# A minibinder against TsaE

The binder covers a surface of TsaE where strands and a neighbouring helical stretch present nonpolar side chains bordered by acidic ones. The target is the tRNA threonylcarbamoyladenosine biosynthesis protein TsaE from unclassified Planctomycetota, possibly one domain of it.

Target sequence: MKRTFVSTDAEATEALGEALGQHLPAGTVMTLDGDLGTGKTTLVRGLGRGLGLDEPISSPTYMLMQAYEGGRVPLYHFDAWMEGREKALLADGADEFLGAGGIAVVEWGSRVLDWLPEPRLEVTLGHRSPEERTISMAVIGGPGPLGAALEAVLERLGTPGAVAGLVPRENGHPSEPPGAPSVS

Starting binder, 64 residues: RRPLSPELLARYYRFGLRFGLSAFDAFGADAAIARLREIAEASEGQHREVWLRVLRRIERRARQ

In silico complex, binder last:
Amino acid sequence: MKRTFVSTDAEATEALGEALGQHLPAGTVMTLDGDLGTGKTTLVRGLGRGLGLDEPISSPTYMLMQAYEGGRVPLYHFDAWMEGREKALLADGADEFLGAGGIAVVEWGSRVLDWLPEPRLEVTLGHRSPEERTISMAVIGGPGPLGAALEAVLERLGTPGAVAGLVPRENGHPSEPPGAPSVS
Amino acid sequence: RRPLSPELLARYYRFGLRFGLSAFDAFGADAAIARLREIAEASEGQHREVWLRVLRRIERRARQ
Repeated sequence: MKRTFVSTDAEATEALGEALGQHLPAGTVMTLDGDLGTGKTTLVRGLGRGLGLDEPISSPTYMLMQAYEGGRVPLYHFDAWMEGREKALLADGADEFLGAGGIAVVEWGSRVLDWLPEPRLEVTLGHRSPEERTISMAVIGGPGPLGAALEAVLERLGTPGAVAGLVPRENGHPSEPPGAPSVS
Repeated sequence: RRPLSPELLARYYRFGLRFGLSAFDAFGADAAIARLREIAEASEGQHREVWLRVLRRIERRARQ
């Protein structure tokens, strides 16, 4: 299962994160990949808000991992952006958290996919224009509670106009406006 | 800030200690200690306290 949104501002990106935080089950492993300025940390702030966390969330790049409690489930926020030998060391310790019944978010998780469990949610953020970002979400490892949670998010947010600045895309292509003359 | 539970702090310490010991073995004492100081300096509150504890443990290992 894969779904894509176009986000026009930080508020839209944060709203998507909030929906994820409200619906993702305990034990979820989520990867976040995307270049600087694509909104990875903004998405995680939304996720924290959706979990009911009441403290600021920042990228753990220098800290390796930061843990948060007090919401619906714990949030474990990792960053795998590091040189190769240190990357492998992070993997050795991360198992304490992947089975701990919280949500594990791994920024730059594509760099460590070999040790990440399935099922997982893979999120990729990209630039579309100076103001617009793409946010693609894919469930890896077959159907189950994670897939159902993603479908609940999509039902809530997938209607055009449901959130200002957040536009669903079909199979990676923008939906064509109704009533436009056909151009095939 | 909400305090972390004793159980989560214990897990966080084990995570940090595994990282520190593995860094010591992979990169040597000086590099591991420098990295752990950087992590502790970037951390706040209870996270920082855990990383300082890890740092002290690795510094003791370096003297053996």

All structures and binding outcomes here are computed, not measured. Each step mutates the parent, the best binder so far. Mutations always belong to the binder, and the contact partners listed for them belong to the target.

## The first helix and its flanks

Step 1 is R11T+F27L. Binder R11 hydrogen-bonds to target Y76 and rests against F97, while binder F27 lies against R85 and L89. With these mutations, predicted affinity falls sharply. The variant cannot be placed reliably; shorter side chains may fail to reach either patch.

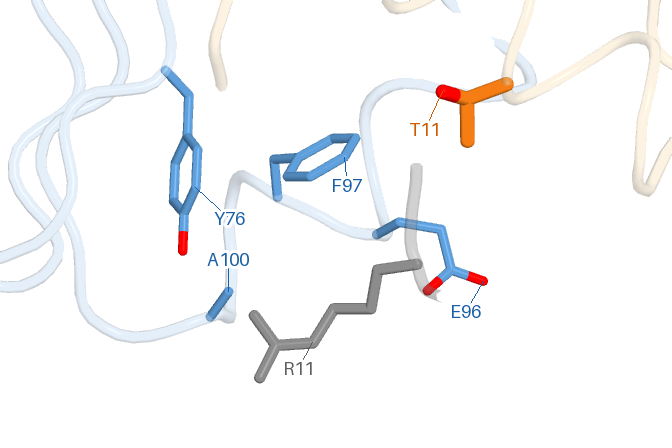
R11T, laid onto the parent's pose near target Y76, E96, F97 and A100, with the old side chain gray, the new orange and target residues blue. Only one of the repeated predictions is pictured each time, with dashes for its possible hydrogen bonds; some don't hold up in repeat predictions, and the text doesn't count them.

Step 2 is R2M+R35A. Binder R2 forms a salt bridge with D54 and touches G70; binder R35 pairs with E86 and hydrogen-bonds to the Y62 backbone. The variant seems, in the model, to bind less strongly than the parent. Its pose is uncertain. Removing two positive charges from beside acidic partners is a plausible cause.

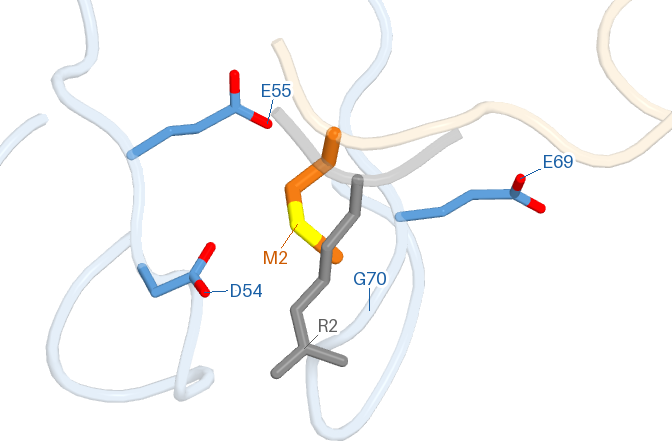
R2M near target D54, E55, E69 and G70.

Step 3 is R1Q+R2K+F15M. Binder R1 touches E55, R2 pairs with D54, and F15 sits among L64, M65, F78, L90, G93 and F97. This binder roughly matches the parent in predicted binding. Q1 grazes E55 and Q66, K2 keeps the salt bridge, and M15 retains M65, G93 and F97. Binder Y12 gains contact with F97, while binder A26 loses a backbone hydrogen bond to R85. Methionine is probably greasy enough to stand in for the ring.

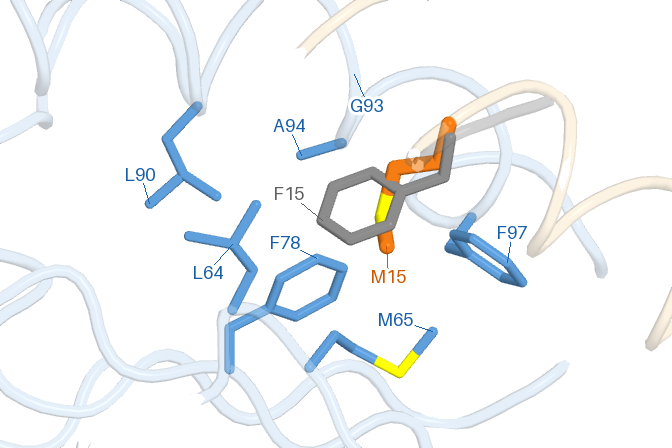
F15M among target L64, M65, F78, L90, G93, A94 and F97.

## Along the target's strands

Step 4 is L8H+A42I+S43T. Binder L8 contacts A67, E69 and Y76, A42 contacts Y62, and S43 contacts M63. Modelling places the variant far below the parent. No dependable pose emerges. A ring and two β-branched side chains could crowd the interface, though their effects cannot be separated.

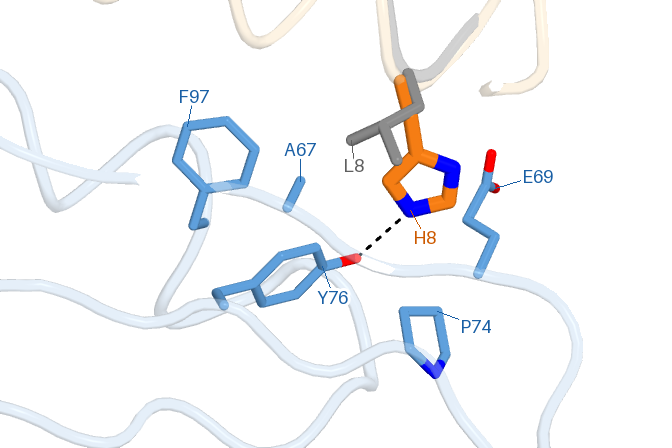
L8H near target A67, E69, P74, Y76 and F97.

Step 5 is R2Y+L4W, in the binder's opening loop, where R2 meets D54 and G70 and L4 leans on E69. Expected affinity drops steeply. The model settles on no clear arrangement, perhaps because two bulky aromatics suit this acidic edge poorly.

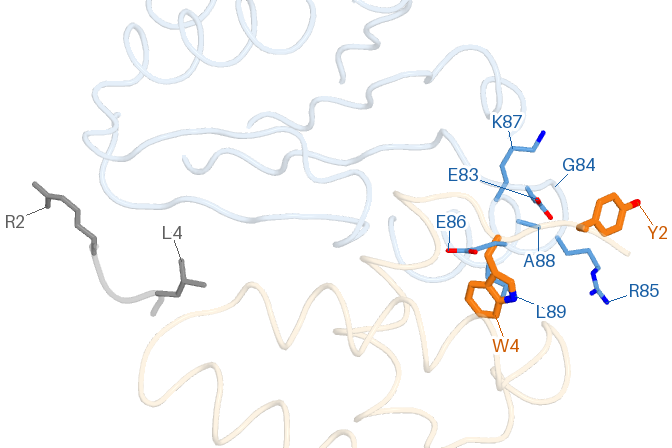
R2Y+L4W, laid onto the parent's pose, with target residues E83 through L89 drawn.

Step 6 is R1L+L8Y+H47I. Binder R1 touches E55, L8 touches A67, E69 and Y76, and H47 lies against Q66 while hydrogen-bonding to the A67 backbone. It appears from the prediction that binding is much weaker. The placement is again unreliable. Isoleucine's side chain cannot hydrogen-bond, and a ring at position 8 may be too large, as in step 4.

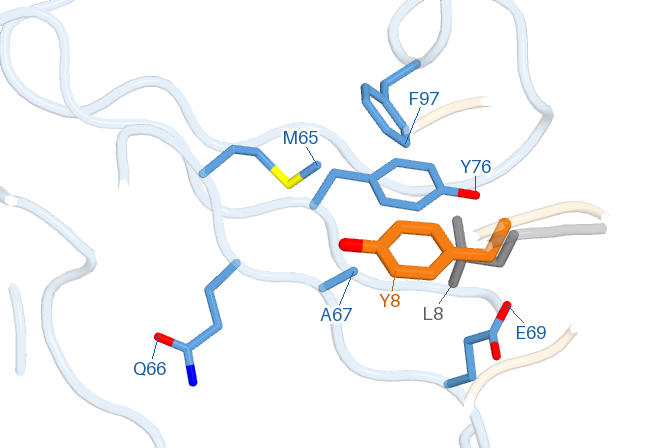
L8Y near target M65, Q66, A67, E69, Y76 and F97.

Step 7 is R2K+L8T+Y12L. Binder R2 and L8 have the contacts described above, and Y12 rests on M65 and hydrogen-bonds to its backbone. This binder far outperforms the parent in computed binding, and all three mutations carry forward.

T8 hydrogen-bonds to E69, L12 nestles against M65 and F97, and K2 only brushes G70. Elsewhere, binder L4 reaches A67, F15 reaches E96, and R11 reaches A100 while giving up its bond to Y76. Smaller side chains at 8 and 12 may let the helix seat better, with threonine's hydroxyl suiting the glutamate and leucine suiting the nonpolar patch. No mutation can be credited alone.

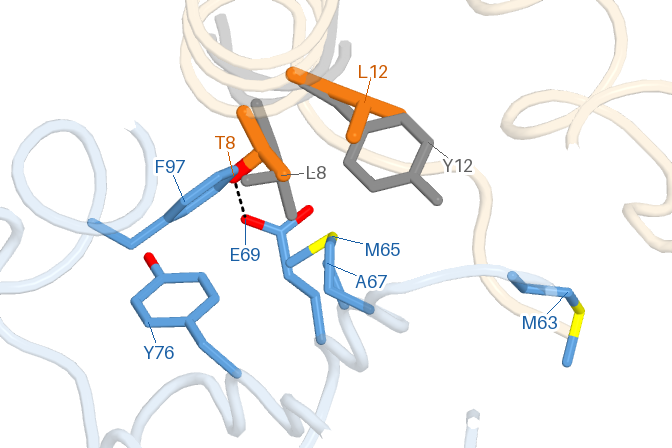
L8T+Y12L near target M63, M65, A67, E69, Y76 and F97.

## The N-terminus and the nonpolar patches

Step 8 is R1Q+F27D. In the new parent, R1 forms a salt bridge with E55, and F27 still covers R85 and L89. The calculation ranks this variant well below the parent, with no trustworthy pose. Aspartate might pair with R85, but it offers L89 no nonpolar surface.

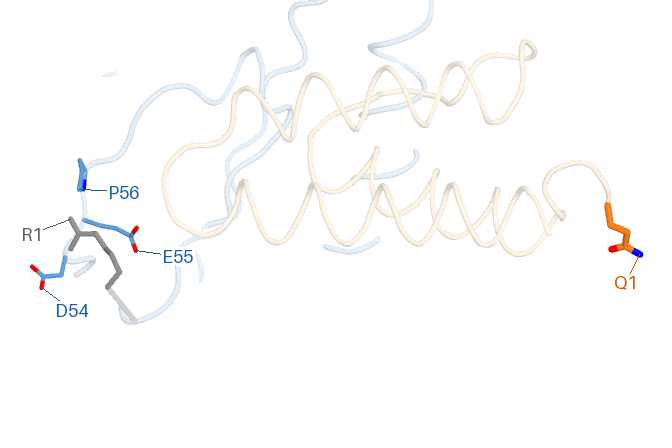
R1Q, laid onto the parent's pose, near target D54, E55 and P56.

Step 9 is R1Q+G16A+R60E. Binder R1 pairs with E55, while G16 and R60 have no steady contact with the target. Predicted affinity holds about steady, and the parent stays. Q1 still touches E55, the other two positions remain off the interface, and binder S43 loses contact with M63. The terminal salt bridge looks dispensable.

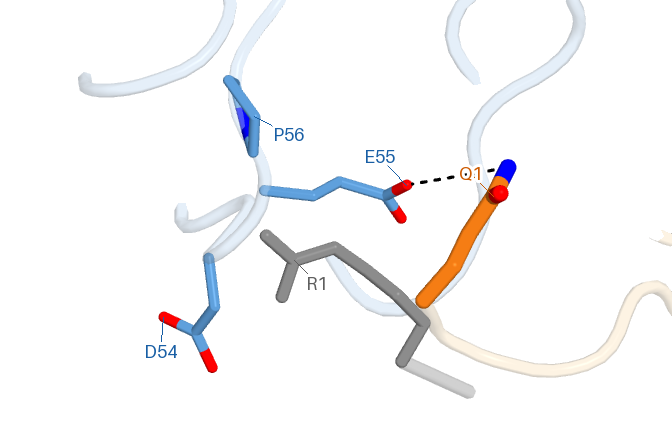
R1Q beside target D54, E55 and P56.

Step 10 is F15M+A26V. Binder F15 now contacts L64, M65, F78, G93, A94, E96 and F97, and A26 skims R85. The variant seems to bind about as strongly as the parent in the model. M15 keeps M65, G93, E96 and F97, V26 settles against R85, and binder R11 adds contact with E96. These small gains may offset the lost ring.

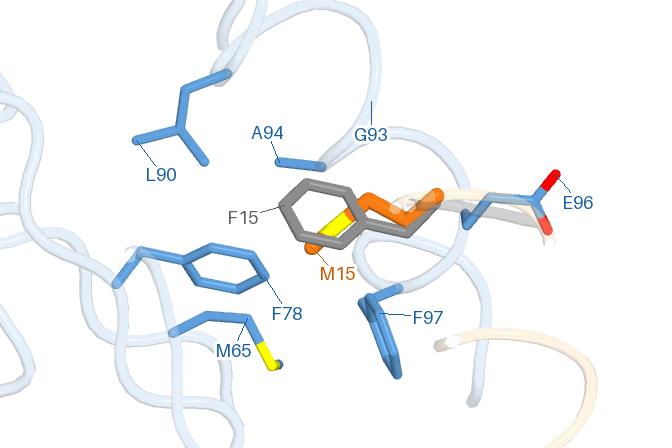
F15M among target M65, F78, L90, G93, A94, E96 and F97.

Step 11 is R1Q+F15M+F27D, altering the E55 salt bridge, the central ring and the cover over R85 and L89. This binder is predicted to underperform the parent badly, and its position is unresolved. Suspicion falls on F27D, since the other two mutations have appeared in tolerated variants.

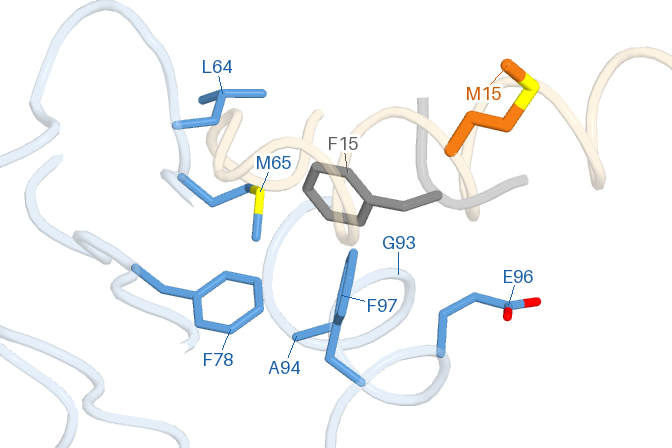
F15M, laid onto the parent's pose, near target L64, M65, F78, G93, A94, E96 and F97.

Step 12 is R1Q+F15M, changing the same E55 partner and central ring. Modelling puts it about level with the parent, which is retained. Q1 scarcely reaches E55, and M15 contacts M65, G93, A94, E96 and F97. Binder R11 gains E96, while binder R35 loses its bond to the Y62 backbone. Only F27D separates this variant from step 11, so it accounts for that loss, probably by replacing a nonpolar cover with a charge.

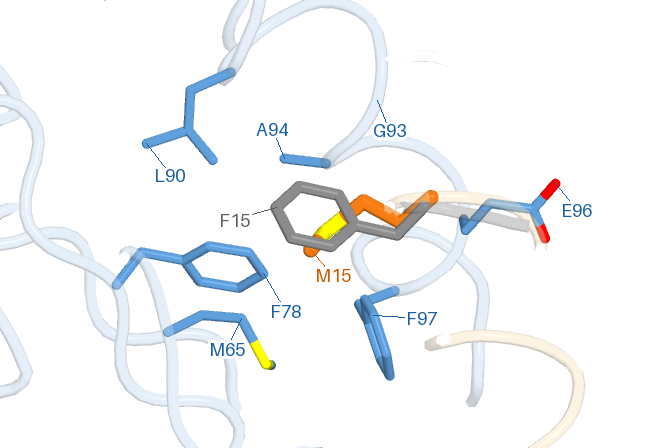
F15M near target M65, F78, L90, G93, A94, E96 and F97.

## The second helix and the acidic rim

Step 13 is A29P+S43N. Binder A29, in the second helix, makes no steady target contact; S43, in the following loop, touches M63. With this pair, predicted affinity rises, and the variant becomes the parent.

N43 stays against M63 and hydrogen-bonds to both its backbone and Q66. Binder R1 also bonds to Q66, and A42 reaches M63. Binder F15 loses L64, I39 loses M63, and R35 loses its Y62 bond. Asparagine's longer amide plausibly reaches partners that serine cannot. P29 stays off the target but could help by stiffening the start of the helix.

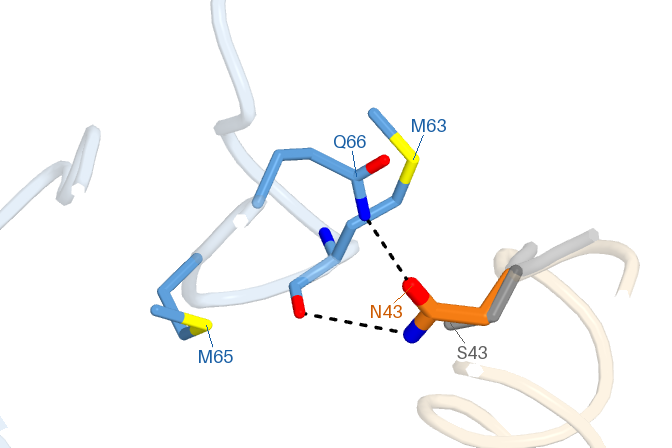
S43N beside target M63, M65 and Q66.

Step 14 is R14L+R35L. Binder R14 forms a salt bridge with E96, and binder R35 forms one with E86. The variant appears far weaker than the parent in predicted binding. No convincing complex forms in the model, presumably because leucine cannot pair with either carboxylate.

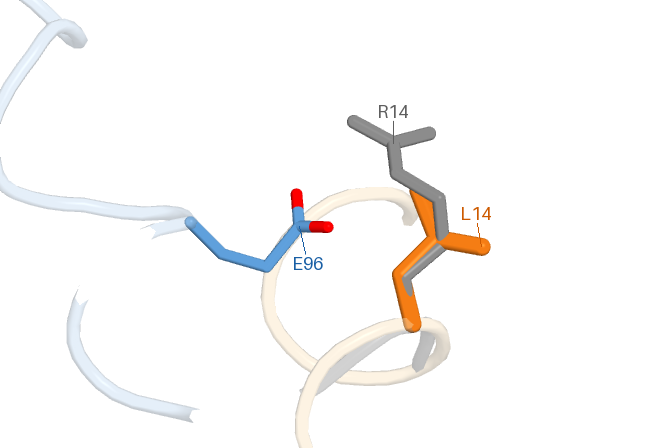
R14L, laid onto the parent's pose, beside target E96.

Step 15 is R18D+R35N, replacing the binder's salt-bridge partners for D92 and E86. This binder falls far short of the parent in computed binding, and its pose is indeterminate. D18 may repel D92, while N35 is short and uncharged.

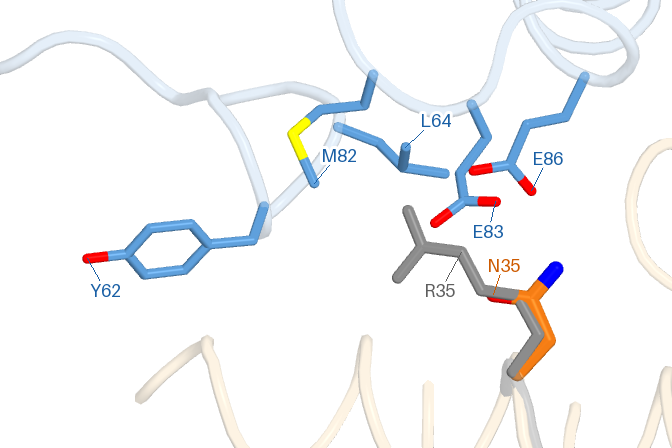
R35N, laid onto the parent's pose, near target Y62, L64, M82, E83 and E86.

## The complex and the target's preferences

The best design comes from step 13 and carries R2K+L8T+Y12L+A29P+S43N. It is predicted to bind far better than the start, with a confidently modelled interface.

Final binder: RKPLSPETLARLYRFGLRFGLSAFDAFGPDAAIARLREIAEANEGQHREVWLRVLRRIERRARQ

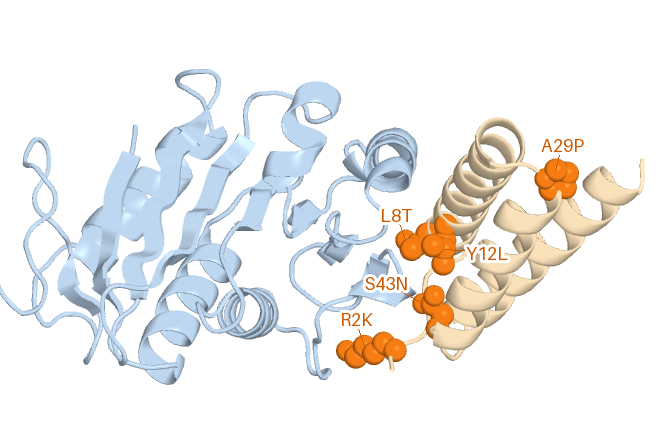
The final complex, with the target pale blue, the binder pale orange and side chains that differ from the start as orange spheres.

The predictions favor a nonpolar centre: binder L12 and F15 over target M65 and F97, with methionine tolerated at 15. Binder F27 should keep covering target R85 and L89, where aspartate is costly. Binder F19, I39 and W51 meet target L64, although they are untested.

Along the strands, the models favor compact hydrogen-bonding side chains, with binder T8 facing target E69 and binder N43 facing target M63 and Q66. At the acidic rim they favor binder arginines at 14, 18 and 35, opposite target E96, D92 and E86, while binder position 1 accepts glutamine.

Rings at binder position 8, bulky aromatics at 2 and 4, and replacement of R11, H47 or the rim arginines all accompany weaker predicted binding. They are best avoided, though each was tried only alongside other mutations.